# A helical minibinder against a Pseudomonas DUF2505 protein

The starting design was a 73-residue, three-helix minibinder that laid its second helix across a largely hydrophobic surface of its target, a DUF2505 domain-containing protein from Pseudomonas.

Target sequence: MKVNLEHKYNVDVDSLFALFQDPEFIIERYLETGSPSASLLELSDDDGVVIRVERVVEVDVPAFLGKFMQPTTQVLQTEHWHGEPGGPYINDMQVEIKGTPVKLHLTMQLLARGKGCVNLVEIDTKCGIPLIGSKIADFVARDAERTANLEYDFIKSYLKRK

Starting binder sequence: MILSAEALYEVFRRASPADAFFIFAALYNNLLEKLEEAREGGEGDEEEVEEYEEAMRELLEAFDRVLDEWERR

In silico complex, binder last:
């Protein structure tokens, strides 16, 4: 399942890229989109910029399921950014839901456009679960699209406070 | 204990879609691990394999039902 988004911003591309690698912004973004347990595991710039975040998701599990599952799941998100001043900046993002066959990949291209910039986002989901895997991939892609648009709204608000 | 599609469907239906997905994913992973362990065990594990295969079918049936319902919203 592939979904494409276009997010426009009124700041230059280098300023937006700097924001996306700012550790305070990274953590605040996750908090504002519903992930209060996000931890920044890596922020390095040895070969491009690598950002690695772990989230712990808690769910309300009925008692009779308690012996079949833990009430928490770990989600690992890894970003690899490359680019030069003036753009384009390219992000290859992978999201792993621990212990599942769901593959969520996002790509971002930050492009200069006039006085501002645009972020071209592609969401690509795959699920290898027999019989219902394509339905699951569709669900995950739509949820990722919704989350990406919530993040867009947050980023716009954040930039206005500056 | 046997996980029935009916009982699982009620869990998924009452949860938020995000919670239901994480519950499904955790149960799927647990059953897949148990099934793989049972298949790699020695002879005498055939009943255990069949039990986990049935549980997997029930799980997939229940989640397929809620996925269809969410799509029709």
């Amino acid at each position: 399942m592939k979904v494409n988004l276009e997010h426009k911003y009124n700041v230059d591309v280098d300023s937006l890229f700097a924001l996306f690698q700012d550790p305070e912004f990274i953590i605040e973004r996750y908090l504002e989109t519903g992930s209060p347990s996000a931890s920044l595991l890596e922020l390095s710039d040895d070969d491009g910029v690598v950002i690695r975040v772990e989230r712990v998701v808690e769910v309300d599990v009925p008692a009779f399921l308690g012996k079949f599952m833990q009430p928490t799941t770990q989600v690992l998100q890894t970003e690899h950014w490359h680019g030069e001043p003036g753009g384009p900046y390219i992000n290859d993002m992978q999201v792993e839901i621990k212990g599942t066959p769901v593959k969520l990949h996002l790509t971002m291209q930050l492009l200069a456009r006039g006085k501002g910039c645009v972020n071209l986002v592609e969401i690509d989901t795959k699920c290898g679960i027999p019989l219902i895997g394509s339905k699951i991939a569709d669900f995950v892609a739509r949820d990722a699209e919704r989350t990406a648009n919530l993040e867009y709204d947050f980023i716009k608000s954040y930039l206005k406070r500056k | 204990m046997i996980l029935s599609a009916e009982a699982l469907y009620e869990v998924f239906r009452r949860a938020s879609p995000a919670d239901a997905f994480f519950i499904f994913a955790a149960l799927y992973n647990n059953l897949l691990e148990k099934l793989e362990e049972a298949r790699e065990g020695g002879e005498g594990d055939e009943e255990e394999v069949e039990e986990y295969e049935e549980a997997m079918r029930e799980l997939l049936e229940a989640f397929d039902r809620v996925l269809d319902e969410w799509e029709r919203r």

At the centre, binder Phe21 and Phe22 lay against target strand residues, including Val57, Ile97 and Val102. On one side, binder Leu3, Val11 and Leu27 covered the target helix bearing Phe64, Leu65 and Phe68. On the other, binder Phe24 and helix 3 met the target stretch from Ile129 to Phe139, where binder Asp64 and Asp68 formed salt bridges with target Lys135.

Every structure and every effect on binding described here was computed, not measured. Each mutant was compared with the template, the best design up to that point, and all substitutions were in the binder.

## Helix 2 and the flanking loops

Phe24Leu with Tyr28Phe gave a much lower predicted affinity. Binder Phe24 had rested against target Ile129, Ile132 and Ile136, whereas leucine only grazed Ile136. The ring at position 28 still met target Pro101 and Ile129 without its hydroxyl, so position 24 seemed the likelier cause, though it was not changed alone.

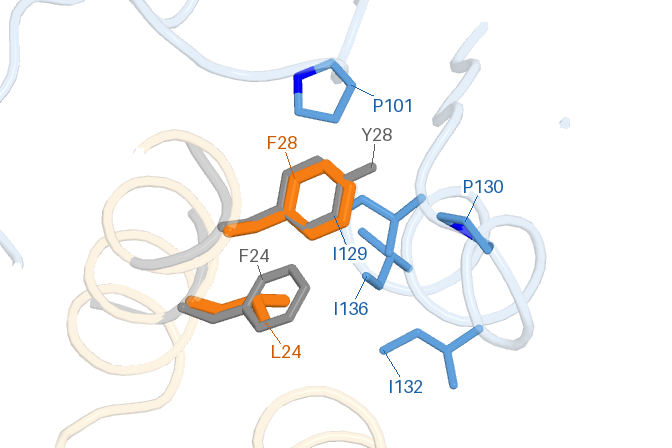
Phe24Leu and Tyr28Phe near target Pro101, Ile129, Ile132 and Ile136, with old side chains gray, new ones orange and target residues blue. These views use one predicted model apiece and draw its polar contacts as dashes; the text follows the consensus of the predictions, so the two can differ.

Ile23Leu with Leu27His left predicted affinity about the same. Binder Leu23 kept target Val59 and exchanged Met69 for Val61. The more polar histidine at position 27 retained target Met69 but lost Leu65 and Phe68. The contacts did not explain why these losses were tolerated.

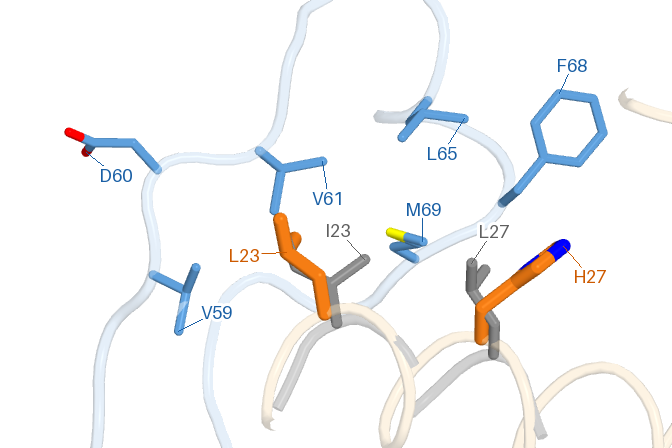
Ile23Leu and Leu27His beside target Val59, Val61, Leu65, Phe68 and Met69.

## The isoleucine patch and its surroundings

Phe63Arg with Leu67Gln was expected to reduce affinity greatly. The original helix 3 side chains had together covered target Ile132, Lys135, Ile136 and Phe139. The mutant could not be placed reliably, so its contacts were unknown. Polar groups plausibly suited this greasy patch poorly, especially a positive charge near the target lysine.

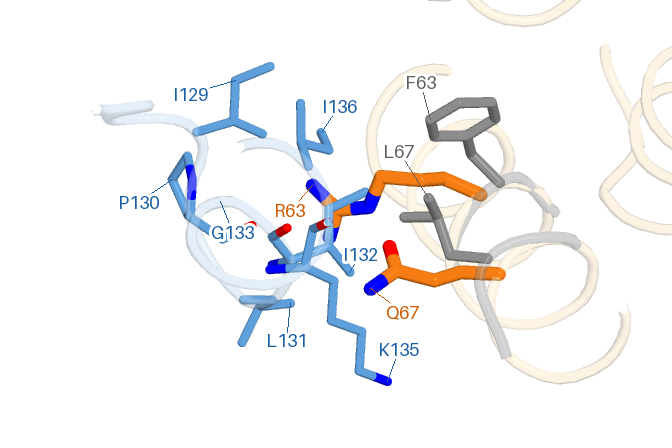
Phe63Arg and Leu67Gln, overlaid on the template's pose, near target Ile132, Lys135 and Ile136.

For Phe24Ile with Leu60Phe, predicted affinity was far lower. Binder Ile24 only brushed target Ile132 and Ile136, while Phe60 extended that position's reach from target Ile132 to Ile129 and Leu131. Wider coverage of the loop apparently could not replace the ring at position 24, although the new phenylalanine may have carried its own cost.

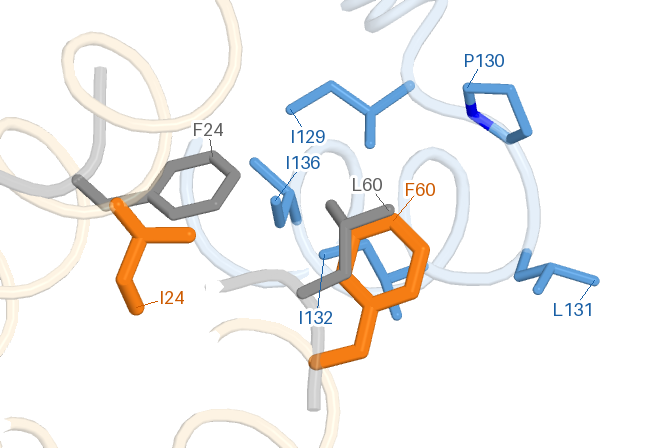
Phe24Ile and Leu60Phe with target Ile129, Leu131, Ile132 and Ile136.

Combining Phe21Val and Phe24Leu also lowered predicted affinity sharply. Binder Phe21 had spanned target Ile97, Val102, Ile136, Phe139 and Val140, of which valine reached only Phe139. Binder Leu24 held target Ile129 and Ile136 but lost Ile132. The smaller side chains probably underfilled the space between the target's strands and helix.

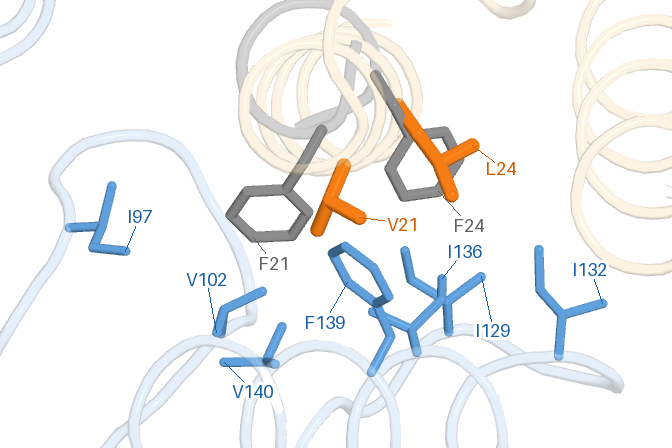
Phe21Val and Phe24Leu among target Ile97, Val102, Ile132, Ile136, Phe139 and Val140.

Leu3Trp with Leu67Gln was expected to reduce affinity. The tryptophan kept target Phe68 and added Leu65. Binder Gln67 hydrogen-bonded to the backbone of target Lys135 and touched Ile136, but gave up leucine's contacts with target Ile132 and Phe139. The hydrogen bond may not have repaid the cost of burying an amide, but Leu67Gln was never tested alone.

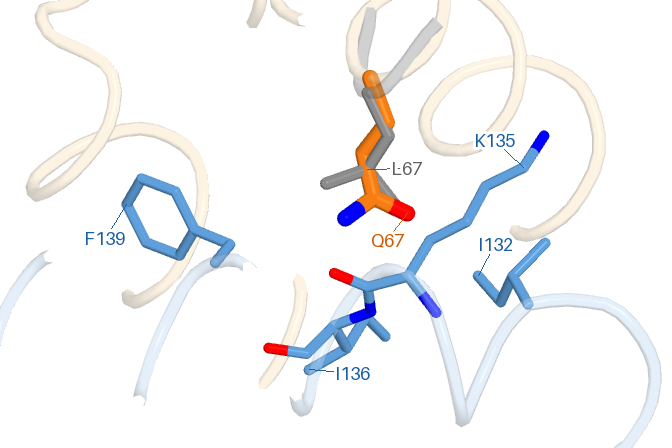
Leu67Gln beside target Ile132, Lys135, Ile136 and Phe139.

With Phe22Leu and Phe24His, predicted affinity was essentially unchanged. Binder Leu22 kept target Val59 and Thr73 while losing Val57 and Ile97, and binder His24 only skimmed the isoleucines that phenylalanine had covered. The contacts did not account for this tolerance. Since every mutant with leucine or isoleucine at position 24 fared badly, a flat ring may have mattered more there than hydrophobicity alone.

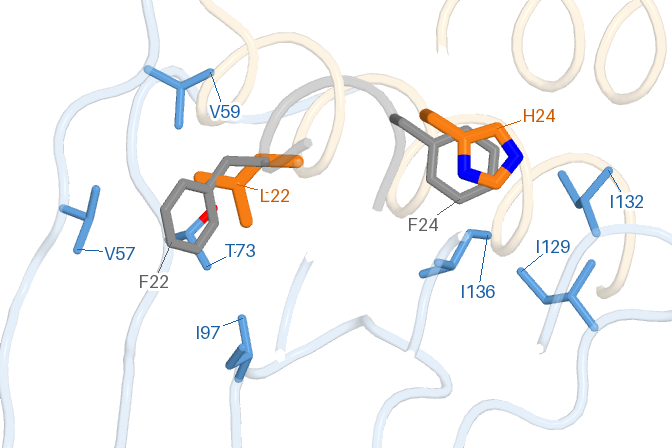
Phe22Leu and Phe24His with target Val57, Val59, Thr73, Ile97, Ile129, Ile132 and Ile136.

## The rim of the interface

Ala26Phe with Trp70Val made no appreciable difference to predicted affinity. The new ring at position 26 added target Phe68 to alanine's contact with Met69, and binder Val70 still reached target Phe139. Either both positions tolerated a change in size, or a gain at one offset a loss at the other.

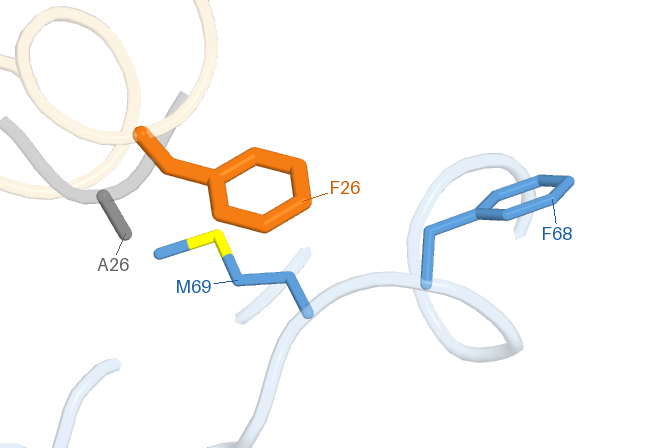
Ala26Phe next to target Phe68 and Met69.

Predicted affinity was lower for Ala26Ile with Tyr28Leu. Binder Ile26 kept target Met69 and added Thr72 and Thr73, while binder Leu28 held target Ile129 but lost Pro101. Nearby, binder Phe22 lost target Val59 and binder Ala25 lost target Thr100. The branched isoleucine or the missing ring may have altered how helix 2 sat.

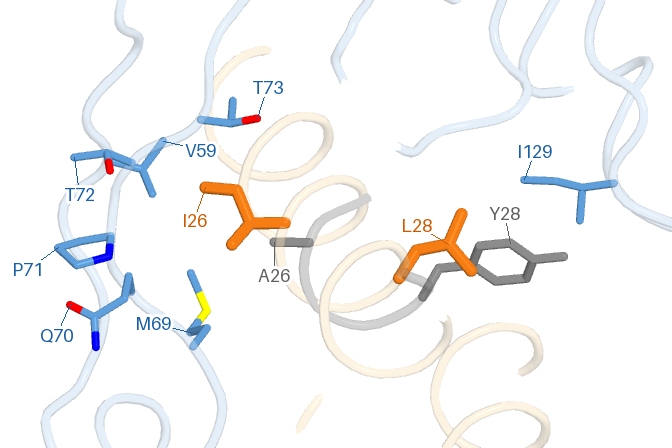
Ala26Ile and Tyr28Leu near target Met69, Thr72, Thr73 and Ile129.

Leu3Ile with Asp64Val was expected to reduce affinity substantially. Position 3 still met target Phe68, and position 64 still met target Ile132, but valine could not form aspartate's salt bridge with target Lys135. Binder Phe63 also came away from target Ile132. Loss of the charge pair was the most plausible cause, though it was not isolated.

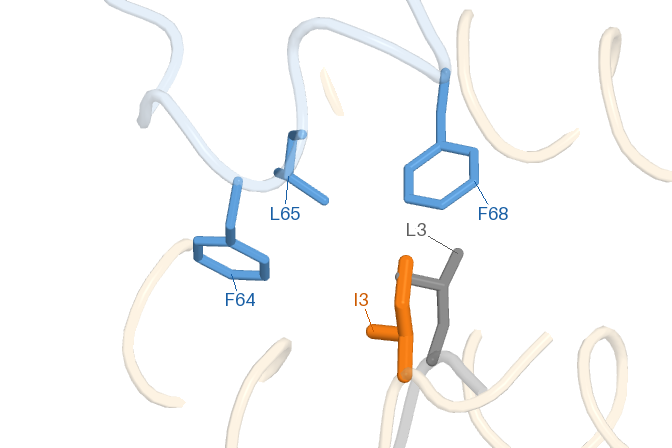
Leu3Ile beside target Phe64, Leu65 and Phe68.

## Helix 2 and the target strands

Phe22Tyr with Glu71Ala gave a higher predicted affinity, and this mutant became the template. Tyrosine kept phenylalanine's contacts with target Val57, Val59, Thr73 and Ile97, and position 71 had no consistent contact before or after. The contacts therefore left the gain unexplained. A ring with a polar tip might suit a hydrophobic site bordered by threonine, but alanine could also have stabilized helix 3.

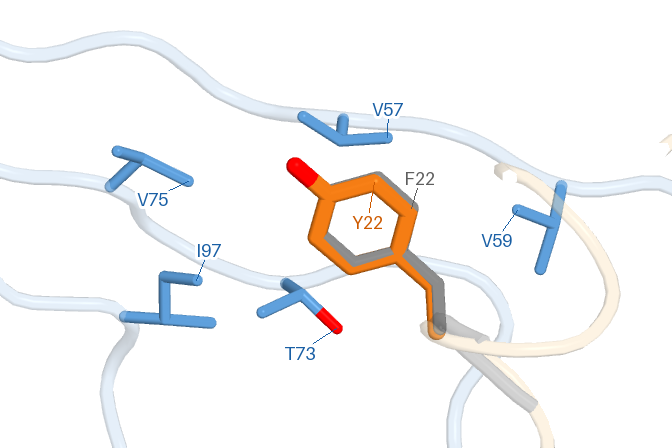
Phe22Tyr among target Val57, Val59, Thr73, Val75 and Ile97.

On this template, Pro17Ile with Ala18Glu lowered predicted affinity. Isoleucine met target Phe139 as proline had, while position 18 swapped a glancing contact with target Phe139 for one with Val57. These small shifts offered no clear explanation. Removing a proline near the start of helix 2, or adding a charge beside a nonpolar surface, might have been responsible.

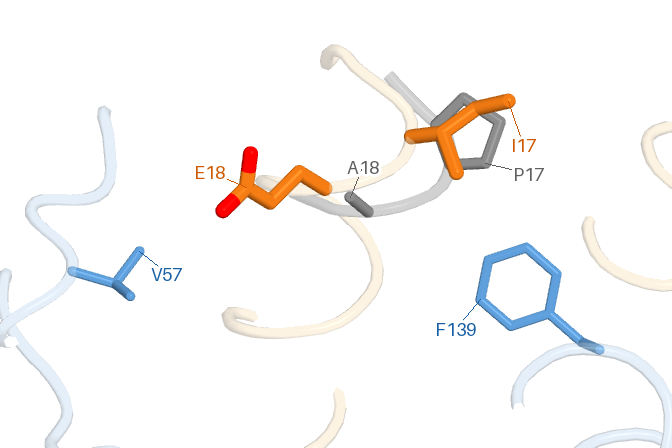
Pro17Ile and Ala18Glu near target Val57 and Phe139.

Tyr22Glu with Tyr28His was expected to reduce affinity. Binder Glu22 kept target Val57 and Val59 and hydrogen-bonded to Thr73, but lost Ile97. Binder His28 kept target Ile129 and lost Pro101. Stripping water from a carboxylate among valines was probably costly, although the change at position 28 could have contributed.

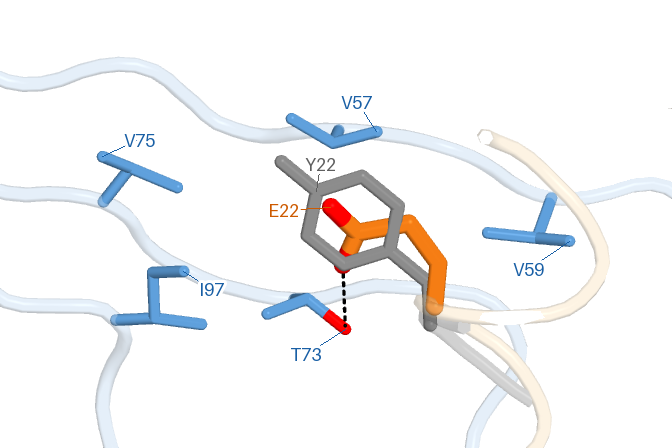
Tyr22Glu among target Val57, Val59, Thr73, Val75 and Ile97.

Met1Ser with Ala25Leu was expected to enhance affinity, and both substitutions entered the template. Binder Ala25 had only grazed target Gly99 and Thr100, whereas leucine settled against Ile97, Thr100 and Val102. Serine gave up methionine's faint contacts with target Phe64 and Lys67, while binder Ile2, Ala7 and Leu8 gained contacts with target Phe68, Phe64 and Leu65, respectively. Leucine probably filled spare hydrophobic space, but a resettled N-terminus may also have helped.

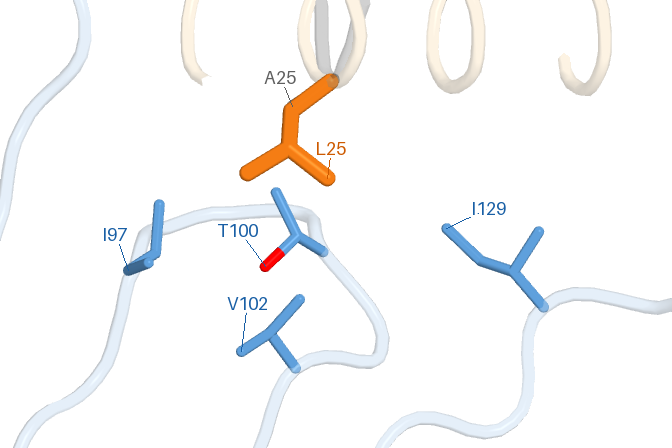
Ala25Leu with target Ile97, Thr100, Val102 and Ile129.

Ala18Arg with Ala26Gly left predicted affinity level with that of the new template. Arginine, like alanine, only brushed target Phe139. Glycine loosened the hold of position 26 on target Met69, suggesting that this contact contributed little.

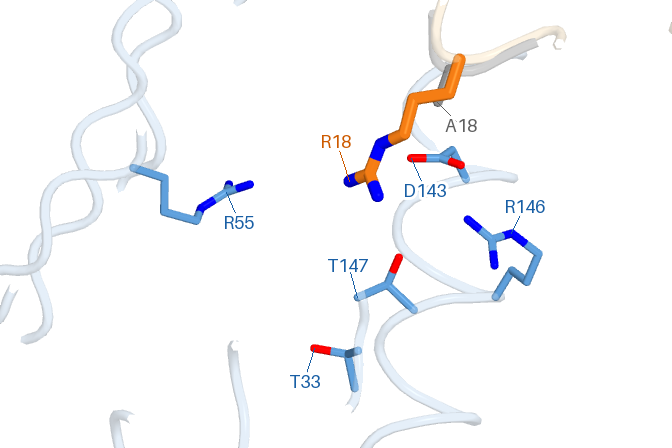
Ala18Arg with target Thr33, Arg55, Asp143, Arg146 and Thr147.

For Ala18Arg with Glu33Ala, predicted affinity was again about the same. Binder Arg18 made only marginal contacts with target Val57, Glu58 and Phe139, and position 33 had no lasting contact in either form. Both positions appeared to lie outside the core of the interface.

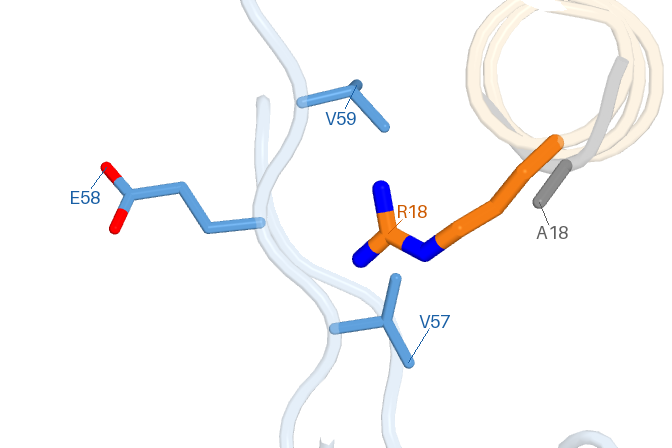
Ala18Arg near target Val57, Glu58 and Val59.

## The interface as a whole

The best design carried Met1Ser, Phe22Tyr, Ala25Leu and Glu71Ala. Its predicted affinity was higher than that of the starting design, and its interface was modelled with confidence.

Best binder sequence: SILSAEALYEVFRRASPADAFYIFLALYNNLLEKLEEAREGGEGDEEEVEEYEEAMRELLEAFDRVLDEWARR

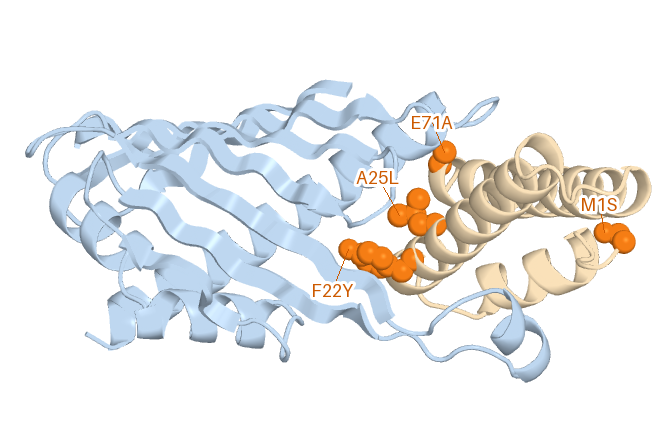
The whole complex, with the target pale blue, the binder pale orange and the side chains of Met1Ser, Phe22Tyr, Ala25Leu and Glu71Ala as orange spheres.

Because substitutions came in pairs, preferences at single positions remained inferences. On binder helix 2, the predictions favored a continuous, aromatic-rich face: Phe21 between the target's strands and helix, Tyr22 and Leu25 around target Ile97, a flat ring at position 24 over the isoleucine patch, and Tyr28 beside target Ile129. On helix 3, they favored hydrophobic Phe63 and Leu67 against target Ile132 and its neighbours, with acidic Asp64 paired to target Lys135. Binder positions 23, 27, 33 and 70 seemed more forgiving.

The predictions argued against aliphatic replacements for the rings at binder positions 21, 24 and 28, a negative charge at 22, polar side chains at 63 and 67, and loss of the acid at 64. Extra contacts at the rim, or a new hydrogen bond, did not rescue predicted affinity in mutants carrying such changes.